Side chains at the interface of a nanobody and a Rieske domain protein

The target is a Rieske domain-containing protein from Bacillaceae, possibly a single domain of it. Its sequence is: MPVQAVKINLGKVRDFTKGTGTKVDLLKLSIAVFRLSDGTFRAIHNRCPRGEELVNGVVLKEYLFCEYHDCEIHLSNGKVEAGNEVVETFLVEVDKGFVYLTLE

The binder is a nanobody, and the series of variants starts from: EVQLLESGGGLVQPGGSLRLSCAASGFTISDYDMSWVRQAPGKGPEWVSGIDGYIGSTYYADSVKGRFTISRDNSKNTLYLQMNSLRAEDTAVYYCARVLVRGGRLNIDYRGQGTLVTVSS

Folding the sequences together gives this model.
């Protein structure tokens, strides 16, 4: 079966608050979508390696500081700074004022 | 052999309603995550709605929340999409899809040939 990339319309850009995360749950998949202070978007799997949700973490520039312990996650590549773990990232794009998440 | 056959598409005026059906064979739909995916002319595929194969929880893209309802009839092995308050931007070919969720990814495992929905005055 060829891989098909599909997009999910997450709504209007203006409905996403800068510096915060929005949880997107669909089927068994939970994704945290962050709007950075520069207005750009990042999306990661909404689970840290320890199984805790990431969506409510503190966003500073391109980094997410999780609510638990001292974990620090780079939102562009999913790298956990204090370890070897990587949280899966997802492509998020803005088109004509709407935010789209790409799933594979 | 897995097969998915969509039906119920057609021409409808803005504000109208339409119900899509997807007859499944070769598997039991209640055992799988199922979705509706649409593709408008000249655009890539867009996920619209899903129903999980566990407890039947339903999920919707923001663009259709409150207007569309996904459901299934397990006795007929059939998935449905009730579309209300249709808009021109809902014009697309609608596909029924069996999806596989693994490792934080959502892949289309199988899909049908689609059914065309045209919303036009």
């Amino acid at each position: 079966m060829p891989v098909q990339a599909v997009k999910i319309n997450l709504g209007k850009v203006r409905d996403f608050t800068k510096g915060t995360g929005t949880k997107v749950d669909l089927l068994k998949l939970s994704i945290a979508v962050f709007r950075l202070s520069d207005g750009t978007f990042r999306a990661i799997h909404n689970r840290c390696p320890r199984g805790e949700e990431l969506v409510n973490g503190v966003v500073l520039k391109e980094y997410l500081f999780c609510e638990y312990h001292d974990c620090e996650i780079h939102l562009s590549n999913g790298k956990v700074e204090a370890g070897n773990e990587v949280v899966e990232t997802f492509l998020v794009e803005v088109d004509k004022g709407f935010v789209y998440l790409t799933l594979e | 052999e897995v097969q998915l056959l969509e039906s119920g598409g057609g021409l409808v005026q803005p504000g109208g309603s339409l119900r899509l059906s997807c007859a499944a064979s070769g598997f039991t739909i209640s055992d799988y995550d199922m979705s509706w995916v649409r593709q408008a002319p000249g655009k890539g595929p867009e996920w619209v709605s899903g129903i999980d194969g566990y407890i039947g929880s339903t999920y919707y893209a923001d663009s259709v929340k409150g207007r569309f309802t996904i459901s299934r009839d397990n006795s007929k092995n059939t998935l449905y999409l009730q579309m209300n308050s249709l808009r021109a931007e809902d014009t697309a070919v609608y596909y029924c899809a069996r999806v596989l969720v693994r490792g934080g990814r959502l892949n289309i495992d199988y899909r049908g040939q689609g059914t065309l929905v045209t919303v036009s005055s």

With each chain numbered sequentially, the target's site comprises its N-terminal stretch through K12, a segment from D25 to L29 where K28 sits among leucines, and nearby residues including H45, E88, F90 and L103. All structures and outcomes here are computed, so statements about binding reflect predicted interface quality without experimental support.

At the start, binder framework residues P45, W47 and D62 form backbone hydrogen bonds with the target strand carrying K7 and N9. The binder's three CDR loops meet the leucine-rich segment through D33, Y59, V101 and L106. Each candidate is built from and compared with the incumbent, the best design so far.

If the binder is given D33Q, it is predicted to bind the target far worse. In CDR1, D33 rests against target L27 and forms a salt bridge with target K28. Glutamine is longer and uncharged, and the variant cannot be placed reliably on the target, suggesting that the charge pair helps anchor the complex. The starting design remains the incumbent.

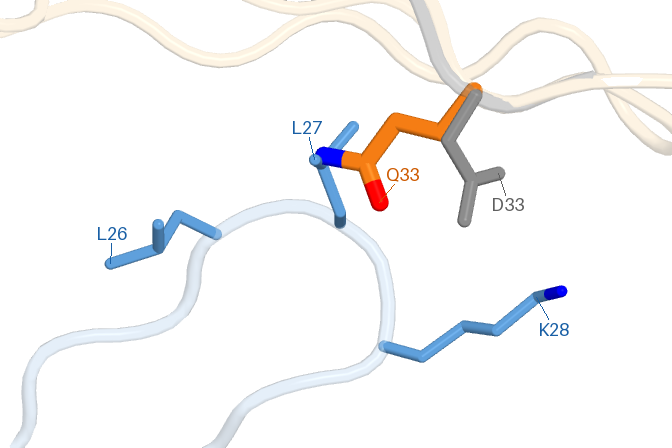
D33Q is overlaid on the earlier pose near target L26, L27 and K28, with the old side chain gray, the new one orange and target residues blue. Only one of the repeated predictions is pictured each time, with dashes for its possible hydrogen bonds; the discussion ignores those that don't recur across predictions.

The binder with Y54D+S57A+N107T is a stronger predicted hit than the incumbent. In CDR2, Y54 has no consistent partner, whereas D54 forms a salt bridge with target K28. Position 57 makes no steady contact either way, and CDR3 position 107 goes from grazing target V3 and E104 to grazing only E104. Another carboxylate beside the lysine is a plausible explanation, although no substitution is tested alone. All three are carried forward.

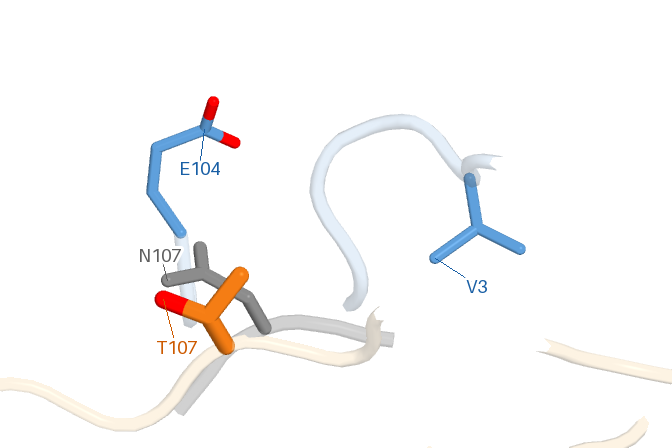
N107T is shown with target V3 and E104.

For G53S, the predicted effect on binding is about null. Glycine and serine at this CDR2 position both just brush target K28. Elsewhere, binder A61 gains contact with target I8 while binder L106 loses its packing against target L26, changes that may offset each other. The incumbent stays.

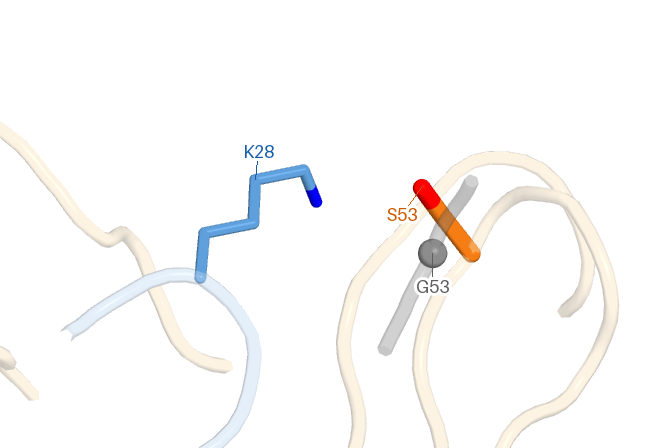
G53S is shown beside target K28.

The next candidate is G53Q, and the computed verdict is roughly neutral for binding. Glycine's faint contact with target K28 disappears, and glutamine finds no steady partner. The longer side chain seems tolerated without contributing, and it is not kept.

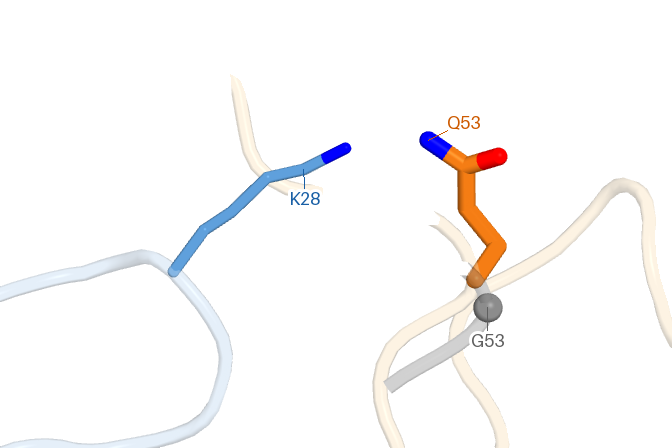
G53Q is shown beside target K28.

G53S+R105K, within the binding loops, is predicted to favor binding. S53 now hydrogen-bonds to target K28, which glycine only grazes. In CDR3, K105 lies against target E88, as the incumbent's arginine does. Binder A61 again gains target I8, and binder L106 loses target L26. Since G53S alone is neutral, the gain appears to need R105K, either by itself or in cooperation with the serine. Both join the incumbent.

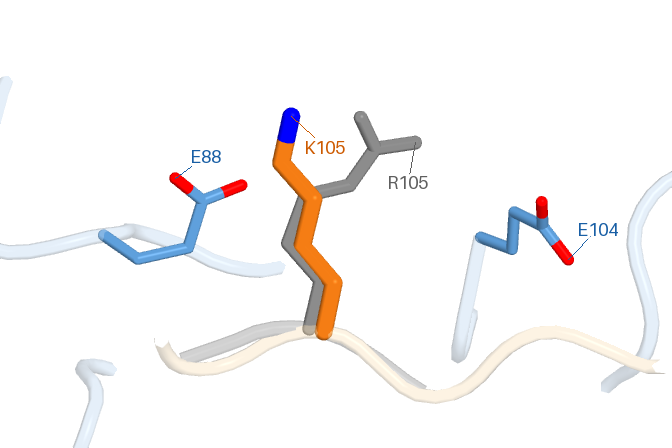
R105K is shown with target E88 and E104.

G104F makes predicted binding weaker. This CDR3 glycine lightly touches target L29, H45, E88 and F90, and phenylalanine presses against the last three. Binder L106 gains packing on target L26 and L103, but binder A61 and K105 lose their contacts with target I8 and E88, respectively. The ring may shift the loop at a cost that outweighs its added contact, and glycine is retained.

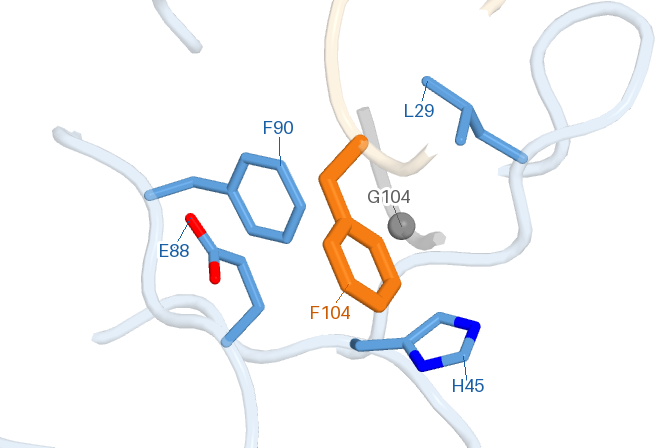
G104F is shown among target L29, H45, E88 and F90.

Given D54L+Y59F+V101T, the binder is expected to bind about as well as before. L54 replaces the salt bridge to target K28 with packing. F59 still lies against target D25, L26 and L27 but lacks the hydroxyl for a hydrogen bond to the L27 backbone. T101 keeps valine's contacts with target K28 and L29. New packing by binder D33, W47 and L106 on the same segment may compensate for the lost polar bonds. The incumbent is unchanged.

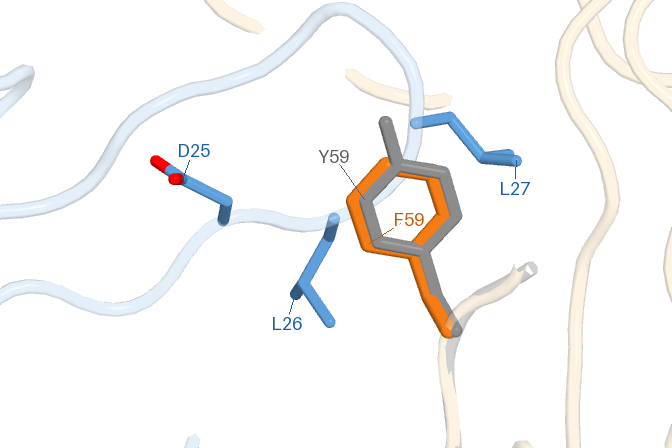
Y59F is shown with target D25, L26 and L27.

The binder with D54G+V101I+L106E is a far weaker predicted hit. In the incumbent, D54 pairs with target K28, V101 rests on K28 and L29, and L106 skims several target leucines and E104. The candidate has no trustworthy pose from which to read new contacts. A glutamate near leucines and another acid could be costly, as could the missing salt bridge, but the effects cannot be separated. None of the three is kept.

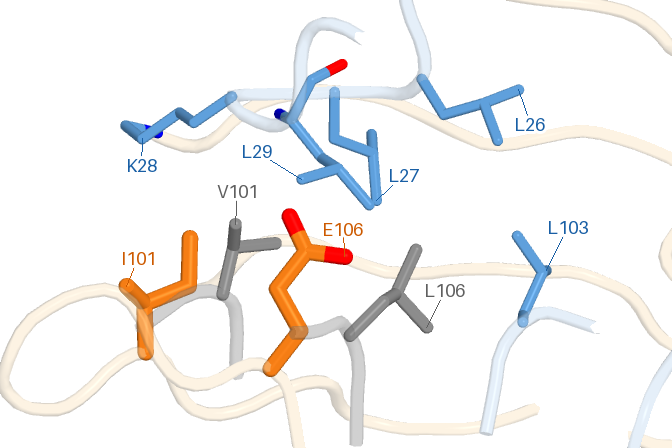
L106E and V101I are overlaid on the earlier pose with target L26, L27, K28, L29 and L103.

For G50V, the predicted effect on binding is strongly unfavorable. G50 in CDR2 scarcely reaches target L27, while valine contacts both L26 and L27. Binder K105 gains a salt bridge to target E104 and binder L106 gains packing, yet S53 and D54 both lose their bonds to target K28, and W47 leaves target L103. Added bulk here probably pushes the target out of register with CDR2, so glycine stays.

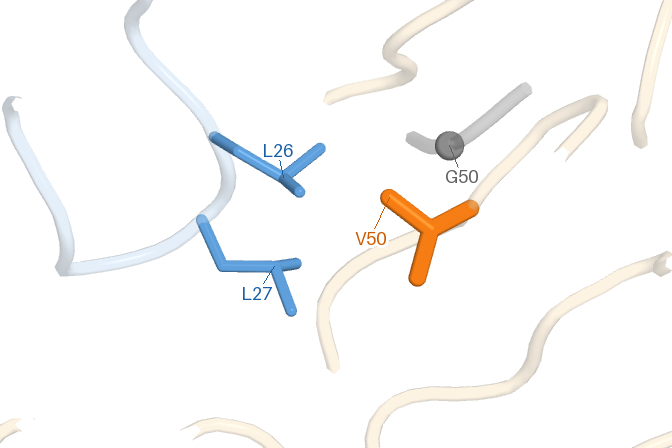
G50V is shown with target L26 and L27.

On I108F, the computed verdict is stabilizing for binding. Isoleucine at this CDR3 position only grazes target V6. Phenylalanine nestles against target V3, V6 and L103, and its backbone hydrogen-bonds to that of V3. Other contacts shift: binder D33, P45 and L106 gain packing on target K28, V3 and L26, respectively, while the losses include the hydrogen bond from binder Y59 to target L27. The larger ring appears to cover a hydrophobic patch that isoleucine hardly reaches. This candidate becomes the incumbent.

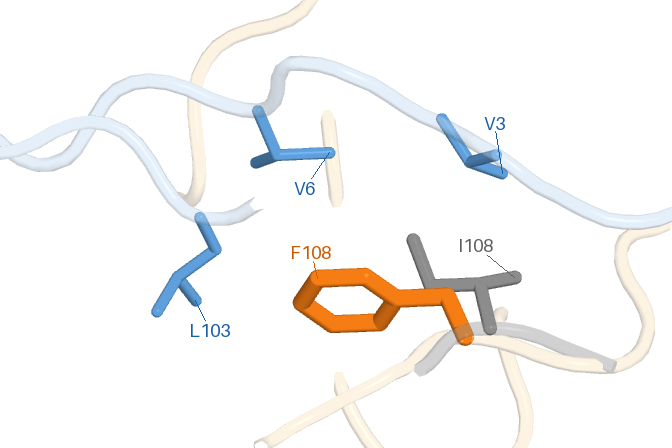
I108F is shown with target V3, V6 and L103.

D33N+T107Q, in CDR1 and CDR3, is predicted to disfavor binding strongly. D33 lies against target L27 and K28 and pairs with the lysine's charge, whereas T107 has no steady contact. The variant yields no dependable pose and is set aside. Asparagine is close to aspartate in size, so together with D33Q this points toward a need for the charge, though T107Q may contribute.

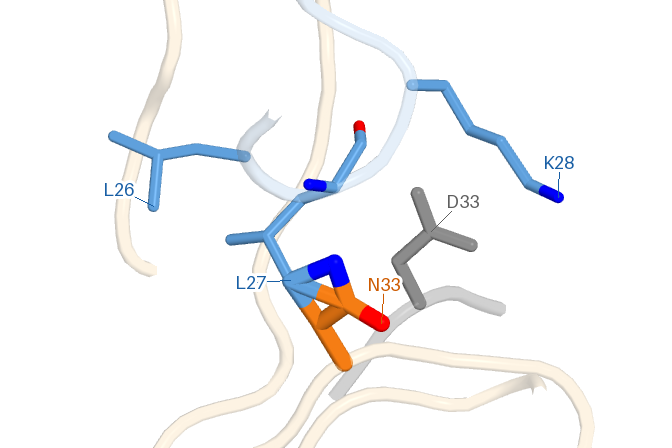
D33N is shown with target L26, L27 and K28.

S35T+S53M makes modelled binding weaker. Position 35 in CDR1 loses its slight touch on target L27, and methionine gives up serine's hydrogen bond to target K28 for a glancing contact. Binder D52 gains a salt bridge to K28, but binder V101 comes away from target L29. The lost hydrogen bond may matter in this setting, although the earlier single substitutions at 53 are neutral and T35 could share the cost. The incumbent holds.

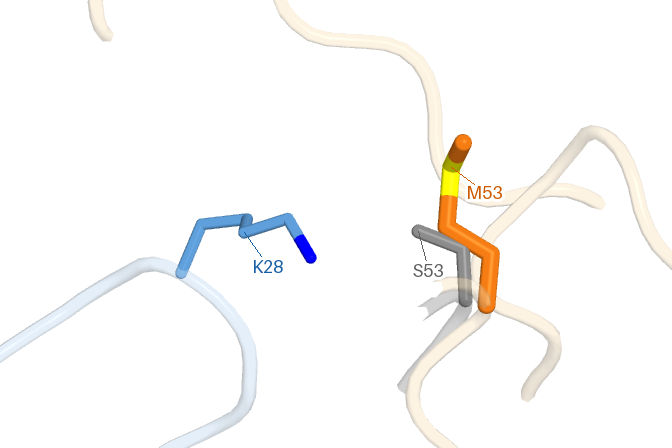
S53M is shown beside target K28.

If the binder is given V101M+Y110F, both in CDR3, it is predicted to bind worse. Valine sits against target K28 and L29, while methionine merely brushes K28. F110 settles onto target M1 and P2, where tyrosine only grazes M1. Among other shifts, binder S53 loses its bond to target K28 and binder K105 leaves target E88. Contact at the target's terminus apparently does not repay these losses, and neither substitution is kept.

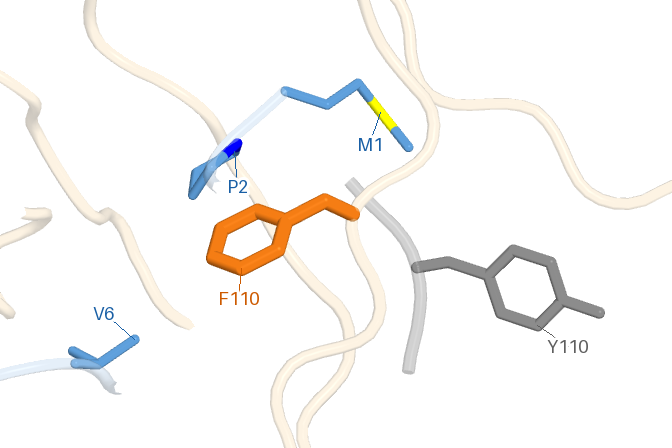
Y110F is shown with target M1, P2 and V6, with the old binder overlaid on the new pose.

The binder with D33L+G104R+T107Y is a far weaker predicted hit than the incumbent. L33 keeps contact with target L27 but loses K28, and the bonds from binder S53 and D54 to that lysine also vanish. R104 goes beyond glycine's light touch, hydrogen-bonding to target H45 and lying against H45 and E88, while position 107 still has no steady partner. Dismantling the network around K28 is the likeliest cause, and the candidate is dropped.

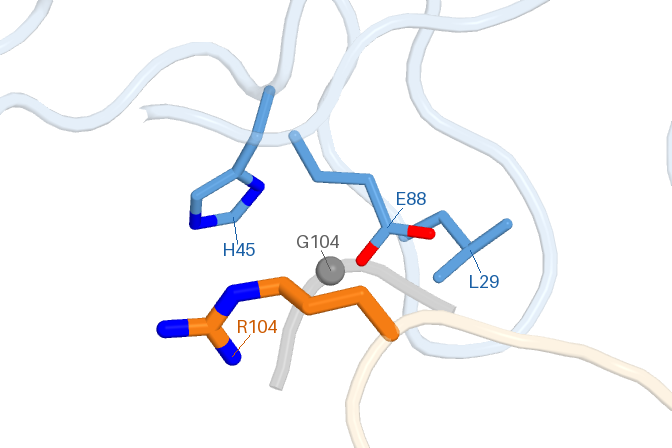
G104R is shown with target L29, H45 and E88.

For D52G+G104H+F108Y, the computed effect on binding is strongly unfavorable. Position 52 in CDR2 loses its faint contact with target K28, and binder S53 and D54 lose their bonds to it. H104 gains packing on target H45 and E88 and a hydrogen bond to E88. Y108 retains target V6 but loses V3 and L103, perhaps because a hydroxyl suits that nonpolar patch poorly. Any of the three could contribute, and the incumbent stays.

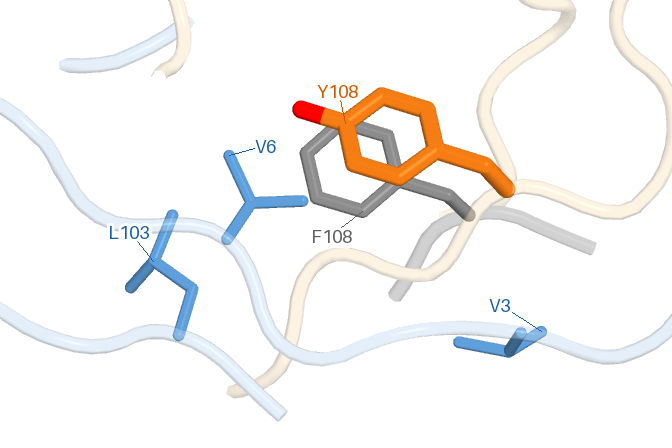
F108Y is shown with target V3, V6 and L103.

On V99Y+G104E+D109Y, all in CDR3, the predicted verdict is strongly destabilizing for binding. Position 99 contacts target L27 before and after, and Y109 rests on target P2, where aspartate only skims M1 and P2. Unlike glycine, E104 hydrogen-bonds to target H45 and the E88 backbone, but it also brings its negative charge close to that of E88. Binder D33 loses target L27, and binder S53 loses its bond to target K28. Repulsion and added bulk may both disturb the fit, and the candidate is not kept.

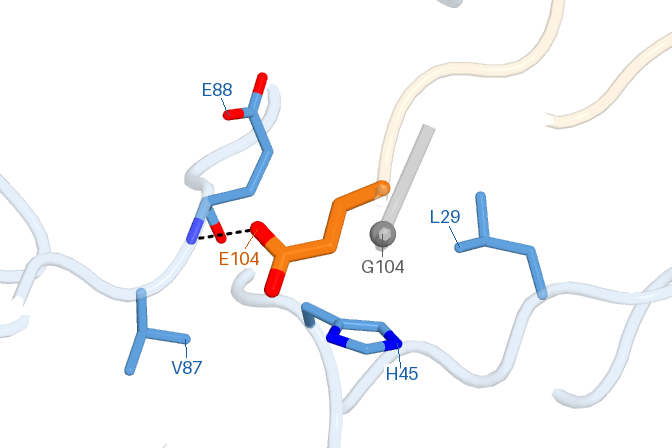
G104E is shown with target L29, H45, V87 and E88.

The best design of the series carries G53S+Y54D+S57A+R105K+N107T+I108F. It ranks far above the start in predicted binding, and its interface is modelled with confidence. Its sequence is: EVQLLESGGGLVQPGGSLRLSCAASGFTISDYDMSWVRQAPGKGPEWVSGIDSDIGATYYADSVKGRFTISRDNSKNTLYLQMNSLRAEDTAVYYCARVLVRGGKLTFDYRGQGTLVTVSS

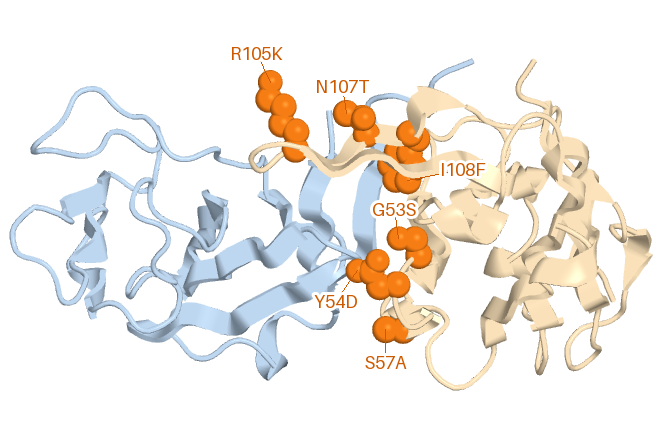
The whole final complex shows the target in pale blue and the binder in pale orange, with side chains that differ from the start as orange spheres.

The predictions favor a binder that surrounds target K28 with acidic and small polar side chains. Aspartate at binder position 33 has the strongest support, since every candidate replacing it fares far worse. S53 and D54 complete the arrangement, although leucine at 54 is tolerated in one combination. They also favor phenylalanine at 108 against target V3, V6 and L103, an aromatic ring at 59, and modest, largely nonpolar side chains at 99, 101 and 106 against the target's leucines. Lysine at 105 is preferred alongside S53, while framework P45, W47 and D62 hold the target strand through backbone hydrogen bonds.

The predictions argue against enlarging binder G50 or G104, though only valine at 50 and phenylalanine at 104 are tested alone. Glutamate at 106, methionine at 101 and tyrosine at 108 are suspect on the weaker evidence of combined substitutions. Above all, they disfavor new contacts that come at the expense of the polar network around target K28.